The binder covered a patch of helical surface on the DUF5082 domain-containing protein from Streptococcus, a patch that mixed greasy side chains with charged and polar ones. The binder was a nanobody, a single antibody domain that reaches its target mainly through loops called CDRs. Every pose and every verdict on binding below was calculated; nothing was tested at the bench. Both chains are numbered sequentially from their first residue.

Target sequence: MADSQNTIALRAEIAQVEKKLKALQAAGKGLGSVKNEIKETYEGGDAEDLYGNKYDEMKDDETKAIKEFKSNFDDKKSSMMEKIHSQERVLAYKLNSLNTQLRFSEIWDAITNK

Starting nanobody, the first baseline: QVQLQESGGGLVQAGDSLRLSCTTSGSSLIIPITGWFRQAPGEEREFGASITDGGRTNYADSVKGRFTISRDNAKNTVYLQMNSLKAEDTAVYYCAAGLVPPVTDAPLFAYWGQGTQVTVSS

The two are predicted to dock like this:
Amino acid sequence: MADSQNTIALRAEIAQVEKKLKALQAAGKGLGSVKNEIKETYEGGDAEDLYGNKYDEMKDDETKAIKEFKSNFDDKKSSMMEKIHSQERVLAYKLNSLNTQLRFSEIWDAITNK
Amino acid sequence: QVQLQESGGGLVQAGDSLRLSCTTSGSSLIIPITGWFRQAPGEEREFGASITDGGRTNYADSVKGRFTISRDNAKNTVYLQMNSLKAEDTAVYYCAAGLVPPVTDAPLFAYWGQGTQVTVSS
């Protein structure tokens, strides 16, 4: 029993969607493994100590800037992950619909010997 | 193509236990979530339980405490242990694979098995 053109086309489209989903899964796994291990505390050496409050203020300013960078990095990573997952959801709905259409197309082919 | 095959259904008495199996084959896709849905005659398909690839489980209130979902990664198999079965558990049980973590919404499960009948007599 040969498959109809509709069944053949549906299988090809399903294969394309599955390929896109595999690429998105790989992108998500790769992005998820990106670490933000930036040291948040400055540890300056000293040939000569800075005086009192100025030394403390300088360390605090550097620590704050590092924390802000780390937060911005984490925010961008999270945004990109959501975009990947959003696209995965779109393709998952499409794939469910295509697999349903394929089931009906295969039943029709069996009935009509196509 | 991902293929799912259910097994383990049958006719049992109320109070009995039954274990369903769902074996996944035919794909290099990561399957983040596998679930069991059921459909009683004349009713819509209903979520029962799910398990993620990391092992996190979710259960519908109607089966919580009686059903346990588990997985054996070496065999690519997900199990549904059904204890203290009741007549209202009578249904066709479907295994489904979802490609988006974690959901209970049937339309987000892209792959479905053919179903296995579970009948619980009183």
């Amino acid at each position: 029993m040969a498959d109809s053109q509709n069944t053949i086309a549906l299988r090809a489209e399903i294969a394309q969607v599955e390929k896109k989903l595999k690429a998105l899964q790989a992108a998500g796994k790769g992005l998820g493994s990106v670490k933000n291990e930036i040291k948040e505390t400055y540890e300056g050496g000293d040939a000569e100590d800075l005086y009192g409050n100025k030394y403390d203020e300088m360390k605090d300013d550097e620590t704050k800037a590092i924390k802000e960078f780390k937060s911005n990095f984490d925010d961008k990573k999270s945004s990109m992950m959501e975009k990947i997952h959003s696209q995965e959801r779109v393709l998952a709905y499409k794939l469910n619909s295509l697999n349903t259409q394929l089931r009906f197309s295969e039943i029709w082919d069996a009935i009509t010997n196509k | 193509q991902v293929q799912l095959q259910e097994s383990g259904g049958g006719l049992v008495q109320a109070g009995d236990s039954l274990r369903l199996s769902c074996t996944t084959s035919g794909s290099s896709l990561i399957i983040p979530i596998t679930g069991w849905f059921r459909q009683a005659p004349g009713e819509e398909r209903e979520f029962g339980a799910s398990i993620t690839d990391g092992g996190r489980t979710n259960y519908a209130d109607s089966v919580k405490g009686r059903f346990t979902i588990s997985r054996d990664n070496a065999k690519n198999t997900v199990y549904l242990q059904m204890n203290s079965l009741k007549a209202e558990d009578t249904a066709v049980y479907y295994c489904a694979a979802g490609l988006v973590p974690p959901v209970t919404d049937a339309p987000l499960f892209a792959y479905w098995g053919q179903g296995t009948q579970v009948t619980v007599s009183s």

In the starting model, two of the binder's loops did the work. From CDR1, S28 hydrogen-bonded to the target's K22, L29 lay against E18, L21 and K22, and I30 met Q25 through both its side chain and a backbone hydrogen bond. From CDR3, L99 sat on the target's L21, V100 on E88 and R89, and P107 and L108 on Y93, which also took a hydrogen bond from D105. Further along CDR3, A110 and Y111 reached L95 and N99, and Y111 hydrogen-bonded to E18.

Trial 1 paired two CDR3 swaps, P107E and Y111K, and the result was a poorer predicted binder than the baseline. P107 had rested on the target's Y93 and made a backbone hydrogen bond to N96, while Y111 had bonded to E18 and packed on L95 and N99. Neither new residue could be placed reliably. Two charged side chains probably suited these partly nonpolar contacts less well, but the trial could not say which swap mattered more. The baseline stood.

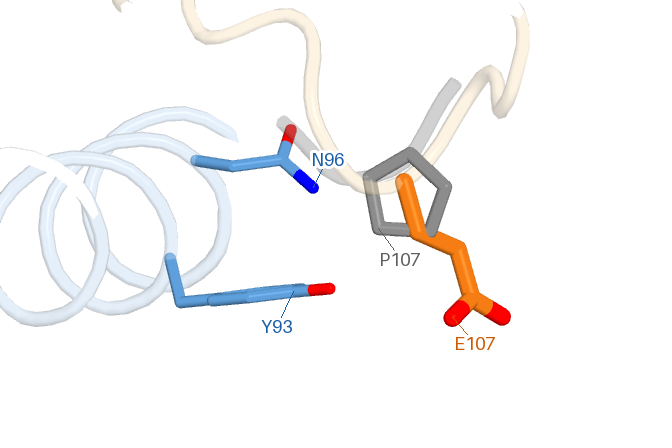
Close-up of P107E laid onto the earlier pose, with the old side chain gray, the new one orange and the target's Y93 and N96 blue. These views use one predicted model apiece and draw its polar contacts as dashes; the text goes by what most predictions agree on, which may be fewer bonds.

Trial 2 joined L29H in CDR1 to A106F in CDR3; this double variant was also a poorer predicted binder, and the baseline was kept. L29 had packed on the target's E18, L21 and K22, whereas A106 only grazed N96. No dependable contacts emerged for either replacement. Histidine is more polar than leucine, which may have weakened the hold on L21, but the two effects could not be separated.

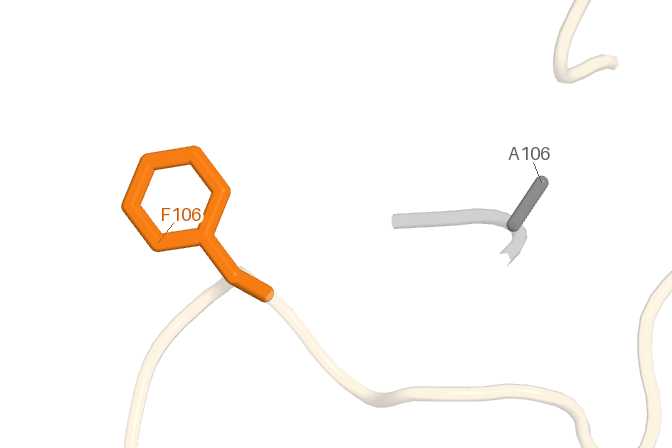
Close-up of A106F laid onto the earlier pose, where no target residue is close enough to be drawn.

Trial 3 made one CDR3 swap, L108N, and gave a poorer predicted binder. In the baseline, L108 lay against the ring of the target's Y93. The model was unsure where N108 would go. A likely reason is that asparagine put a polar group where a greasy one had met an aromatic ring. L108 stayed.

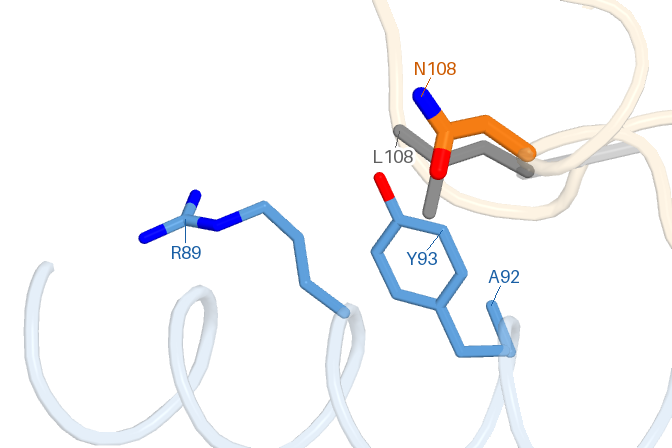
Close-up of L108N laid onto the earlier pose, with the target's R89, A92 and Y93.

In trial 4 the swap was F109S, again in CDR3, and it too was predicted to bind less well than the baseline, which remained in place. F109 had made only slight contact with the target's N96, and S109 had no trustworthy placement. The listed contacts therefore did not account for the loss. Serine is much smaller and more polar than phenylalanine, but what the ring had been contributing was left open.

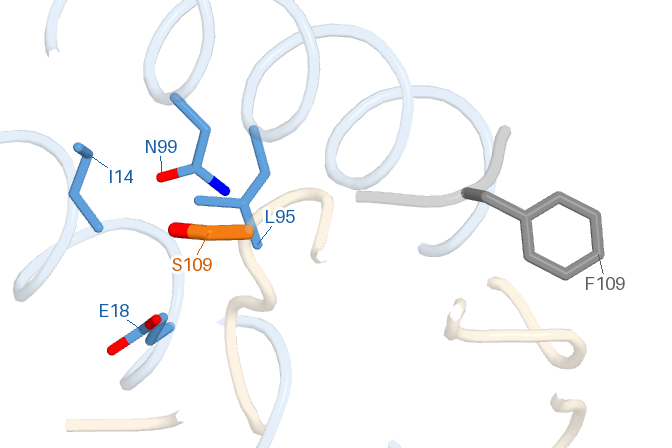
Close-up of F109S laid onto the earlier pose, with the target's I14, E18, L95 and N99.

Trial 5 swapped L99I at the start of the CDR3 contact region, and this was a far better predicted binder. L99 had packed on the target's L21 alone; I99 packed on both L21 and A92. The hydrogen bond from the binder's S28 to K22 disappeared, evidently without spoiling the prediction. Leucine and isoleucine are equally greasy and equal in size, so the branched shape of isoleucine may have suited this spot better. I99 was carried forward in the new baseline.

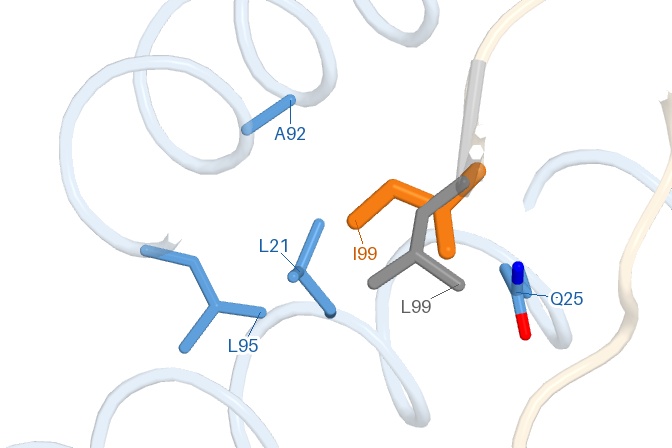
Close-up of L99I, with the target's L21, Q25, A92 and L95.

Trial 6 combined S28W in CDR1 with L108Q in CDR3 and came out as a far poorer predicted binder. S28 now merely brushed the target's K22, while L108 packed on R89 and Y93. Neither replacement settled into a believable position. Glutamine's polar end may have fitted poorly beside Y93, but the bulky tryptophan could have contributed, and this pair did not tell them apart. The baseline was unchanged.

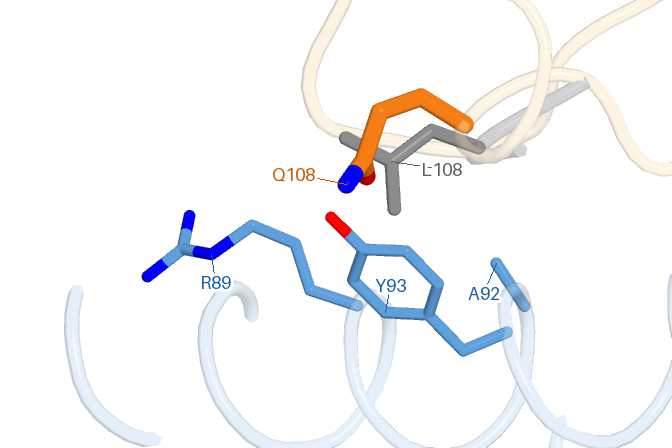
Close-up of L108Q laid onto the earlier pose, with the target's R89, A92 and Y93.

Trial 7 tested P107R by itself, and the variant was predicted to be a far poorer binder. The baseline's P107 packed on the target's Y93; the contacts of R107 could not be modelled with any certainty. Arginine is long and charged where proline is compact and nonpolar, which plausibly cost the packing on the tyrosine. P107 was retained.

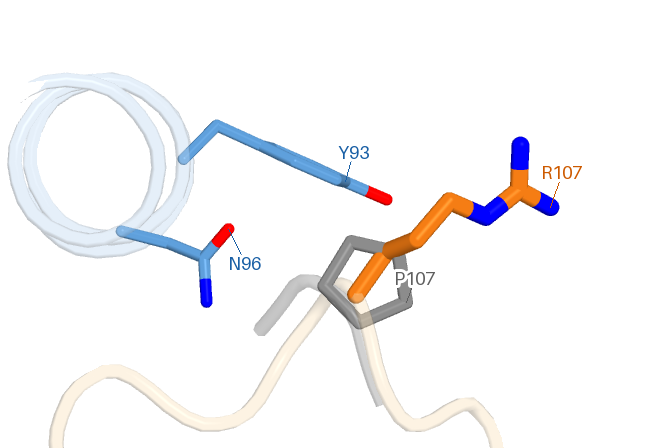
Close-up of P107R laid onto the earlier pose, with the target's Y93 and N96.

Trial 8 brought in I99K and F109W together, both in CDR3, and made a far poorer predicted binder. I99 had packed on the target's L21 and A92, and F109 had offered a backbone hydrogen bond to N96. The model lost its grip on both positions. Placing lysine's charge against two nonpolar side chains is a reasonable suspect, though F109W was never separated from it. The baseline held.

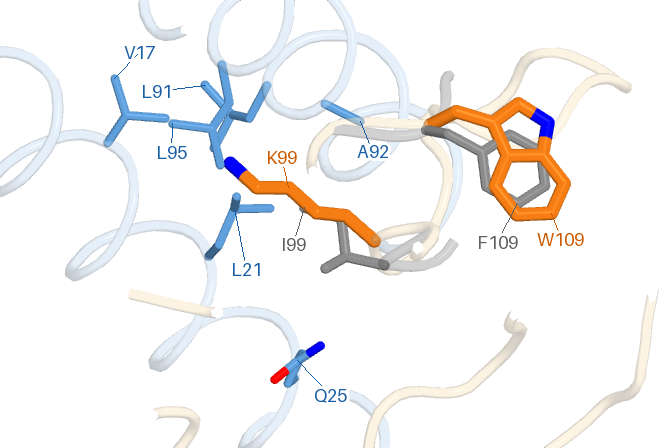
Close-up of I99K and F109W laid onto the earlier pose, with the target's V17, L21, Q25, L91, A92 and L95.

Trial 9 swapped L29F and I99N at once, one in each loop, and the pair was a far poorer predicted binder. L29 had been packing on the target's L21 and K22, and I99 on L21 and A92, so both swaps fell around the same leucine. Neither new side chain had a confident placement. Asparagine's polarity probably sat badly against L21 and A92, but the share owed to phenylalanine was unknown. Neither swap was kept.

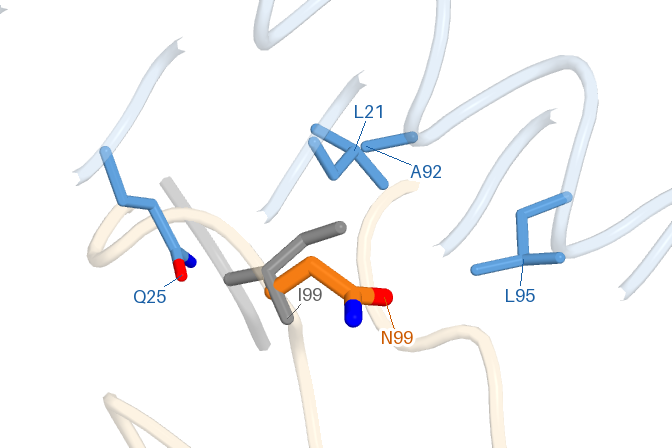
Close-up of I99N, with the target's L21, Q25, A92 and L95.

Trial 10 made the single CDR1 swap L29D, which proved a far poorer predicted binder. L29 had packed on the target's L21 and K22, and D29 gave no reliable contacts. A negative charge might have been expected to welcome K22, yet any such attraction evidently did not make up for losing a greasy side chain beside L21. The baseline kept L29.

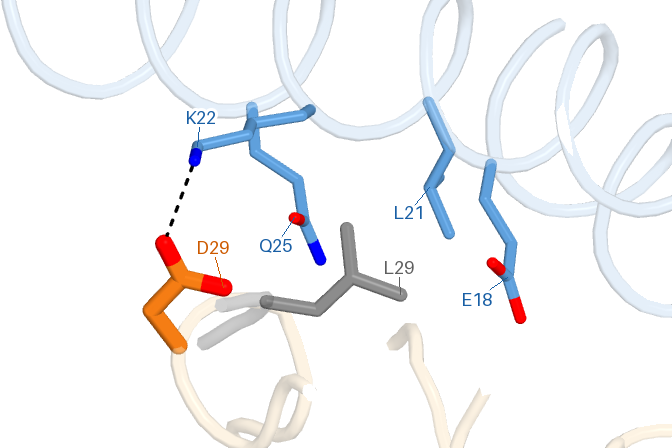
Close-up of L29D, with the target's E18, L21, K22 and Q25.

Trial 11 moved one residue along CDR1 with I30N, and the prediction was about level with the baseline. I30 had packed on the target's Q25 and made a backbone hydrogen bond to it. N30 gave up the packing but kept that bond, which may be why so little changed: the backbone can make it whatever the side chain. With no gain to show, the swap was not carried forward.

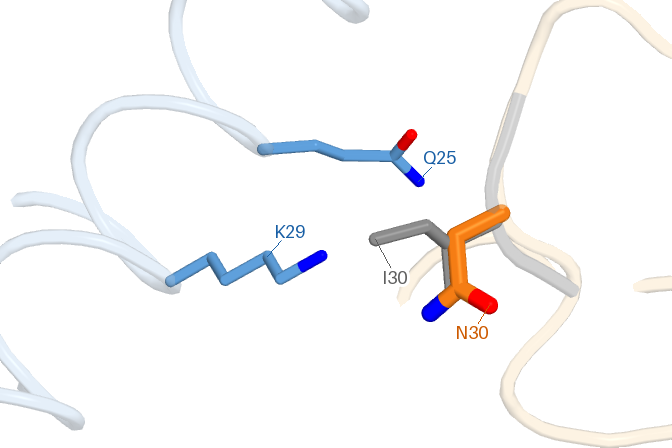
Close-up of I30N, with the target's Q25 and K29.

Trial 12 tried L108Q alone and found a far poorer predicted binder. The leucine had packed on the target's R89 and Y93; the glutamine could not be placed with confidence. This showed that L108Q was damaging enough without S28W, whose own effect remained unknown. As with asparagine here, polarity beside Y93 was the probable difficulty. L108 remained in the baseline.

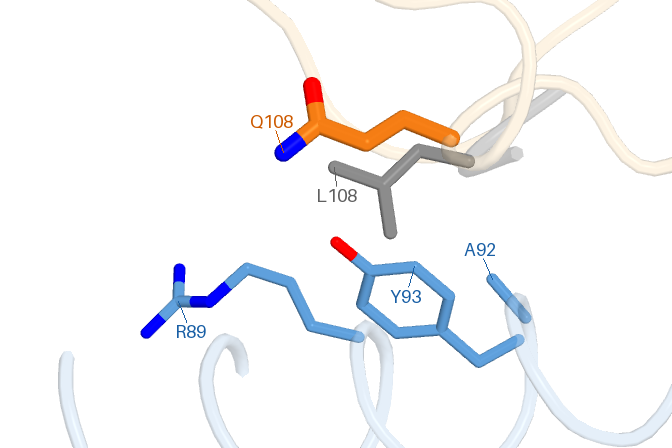
Close-up of L108Q laid onto the earlier pose, with the target's R89, A92 and Y93.

Trial 13 swapped A106I in CDR3, and the outcome was a far poorer predicted binder. A106 had little more than a glancing contact with the target's N96, and the new residue had no clear position, so lost contacts did not explain the drop. Isoleucine is much larger than alanine, and the loop may simply have lacked room for it. The baseline kept its alanine.

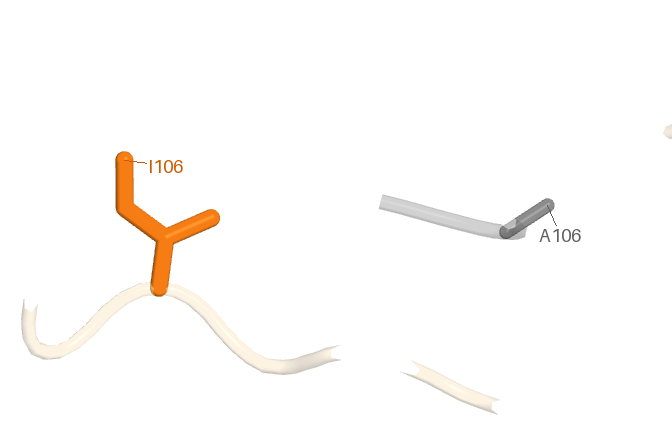
Close-up of A106I laid onto the earlier pose, where no target residue is close enough to be drawn.

Trial 14 returned to CDR1 with L29A, another far poorer predicted binder. L29 still packed on the target's L21 and K22 in the baseline, while A29 had no settled contacts. Alanine is nonpolar too, so greasiness alone was seemingly not enough; its side chain was probably too short to fill the space. L29 stayed.

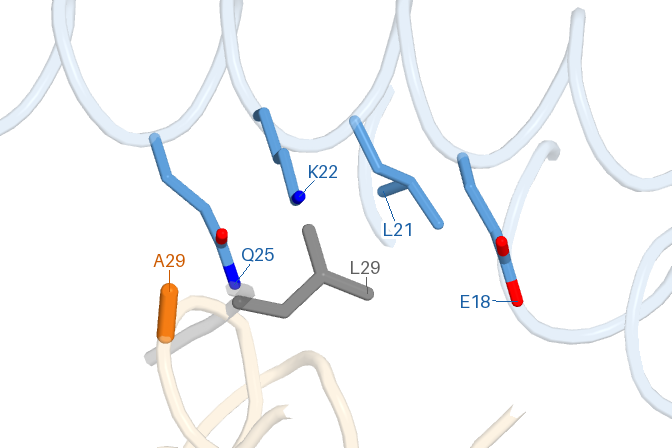
Close-up of L29A, with the target's E18, L21, K22 and Q25.

Trial 15 put L29V in CDR1 together with N58K in CDR2, and the pair was a better predicted binder. Where L29 had packed on the target's L21 and K22, V29 packed on E18 and L21. Position 58 had no steady target contact before or after. Elsewhere, the binder's S28 gained a hydrogen bond to E18, while Y111 lost its packing on L95. Valine may have kept enough greasy bulk for L21, but the gain belonged to the pair, since neither swap was tried alone. Both entered the new baseline.

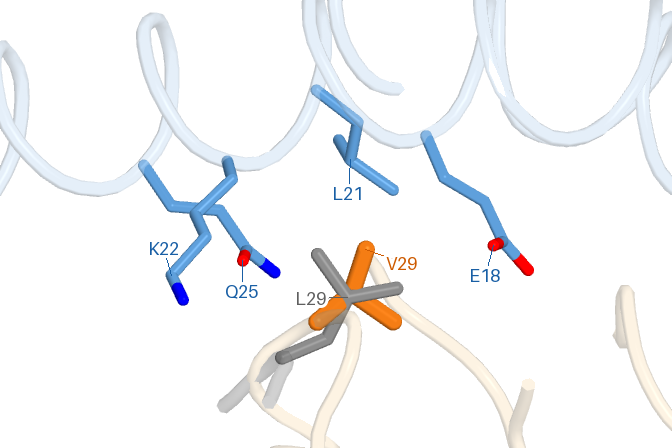
Close-up of L29V, with the target's E18, L21, K22 and Q25.

Trial 16 swapped I99V in CDR3 and yielded a better predicted binder. V99 kept the packing of I99 on the target's L21 and A92, and its backbone added a hydrogen bond to Q25. Valine is slightly smaller but still branched and nonpolar, which perhaps let the loop sit close enough for that bond. V99 joined the baseline.

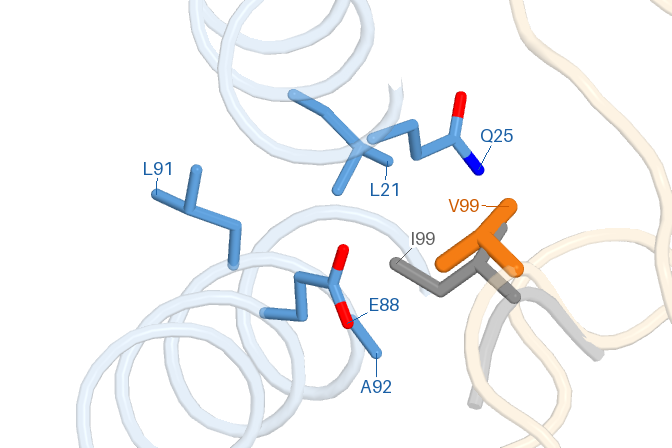
Close-up of I99V, with the target's L21, Q25, E88, L91 and A92.

The last baseline was the best design overall, a far better predicted binder than the start, although its modelled interface was only moderately confident. It carried L29V, N58K and, by way of isoleucine, L99V.

Final nanobody: QVQLQESGGGLVQAGDSLRLSCTTSGSSVIIPITGWFRQAPGEEREFGASITDGGRTKYADSVKGRFTISRDNAKNTVYLQMNSLKAEDTAVYYCAAGVVPPVTDAPLFAYWGQGTQVTVSS

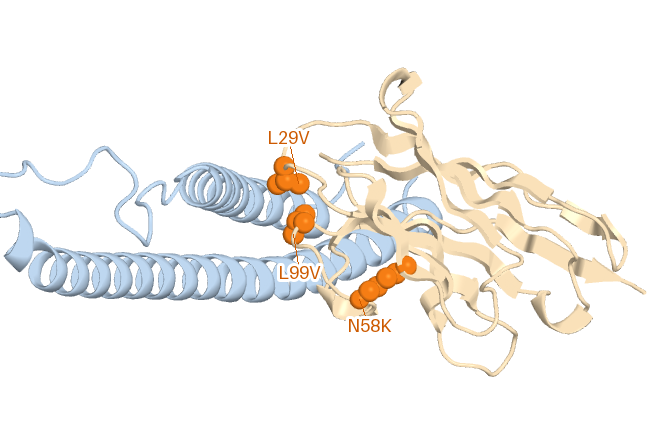
The whole final complex, with the target pale blue, the binder pale orange and the side chains that differ from the start shown as orange spheres.

Taken together, the predictions favored a binder that met this target's L21 and A92 with a compact, branched, greasy residue at position 99. Isoleucine improved on leucine there, and valine on isoleucine; lysine and asparagine appeared only in losing pairs, so the case against them was suggestive. Position 29 also wanted a nonpolar side chain of some size against L21. Aspartate and alanine each failed alone, while valine succeeded only in company with N58K, leaving its own credit unsettled.

Around the target's Y93, the predictions favored leucine at 108, where both asparagine and glutamine did worse alone, and proline at 107, where arginine failed alone and glutamate failed beside Y111K. Alanine at 106 was best left small: isoleucine was harmful alone, and phenylalanine lost in a pair. Phenylalanine at 109 was worth keeping, for reasons the contacts did not reveal. Position 30 was more forgiving, since its backbone held the target's Q25 with either side chain tried. The main thing to avoid was putting charged or polar groups where the binder's greasy residues met L21, A92 and Y93.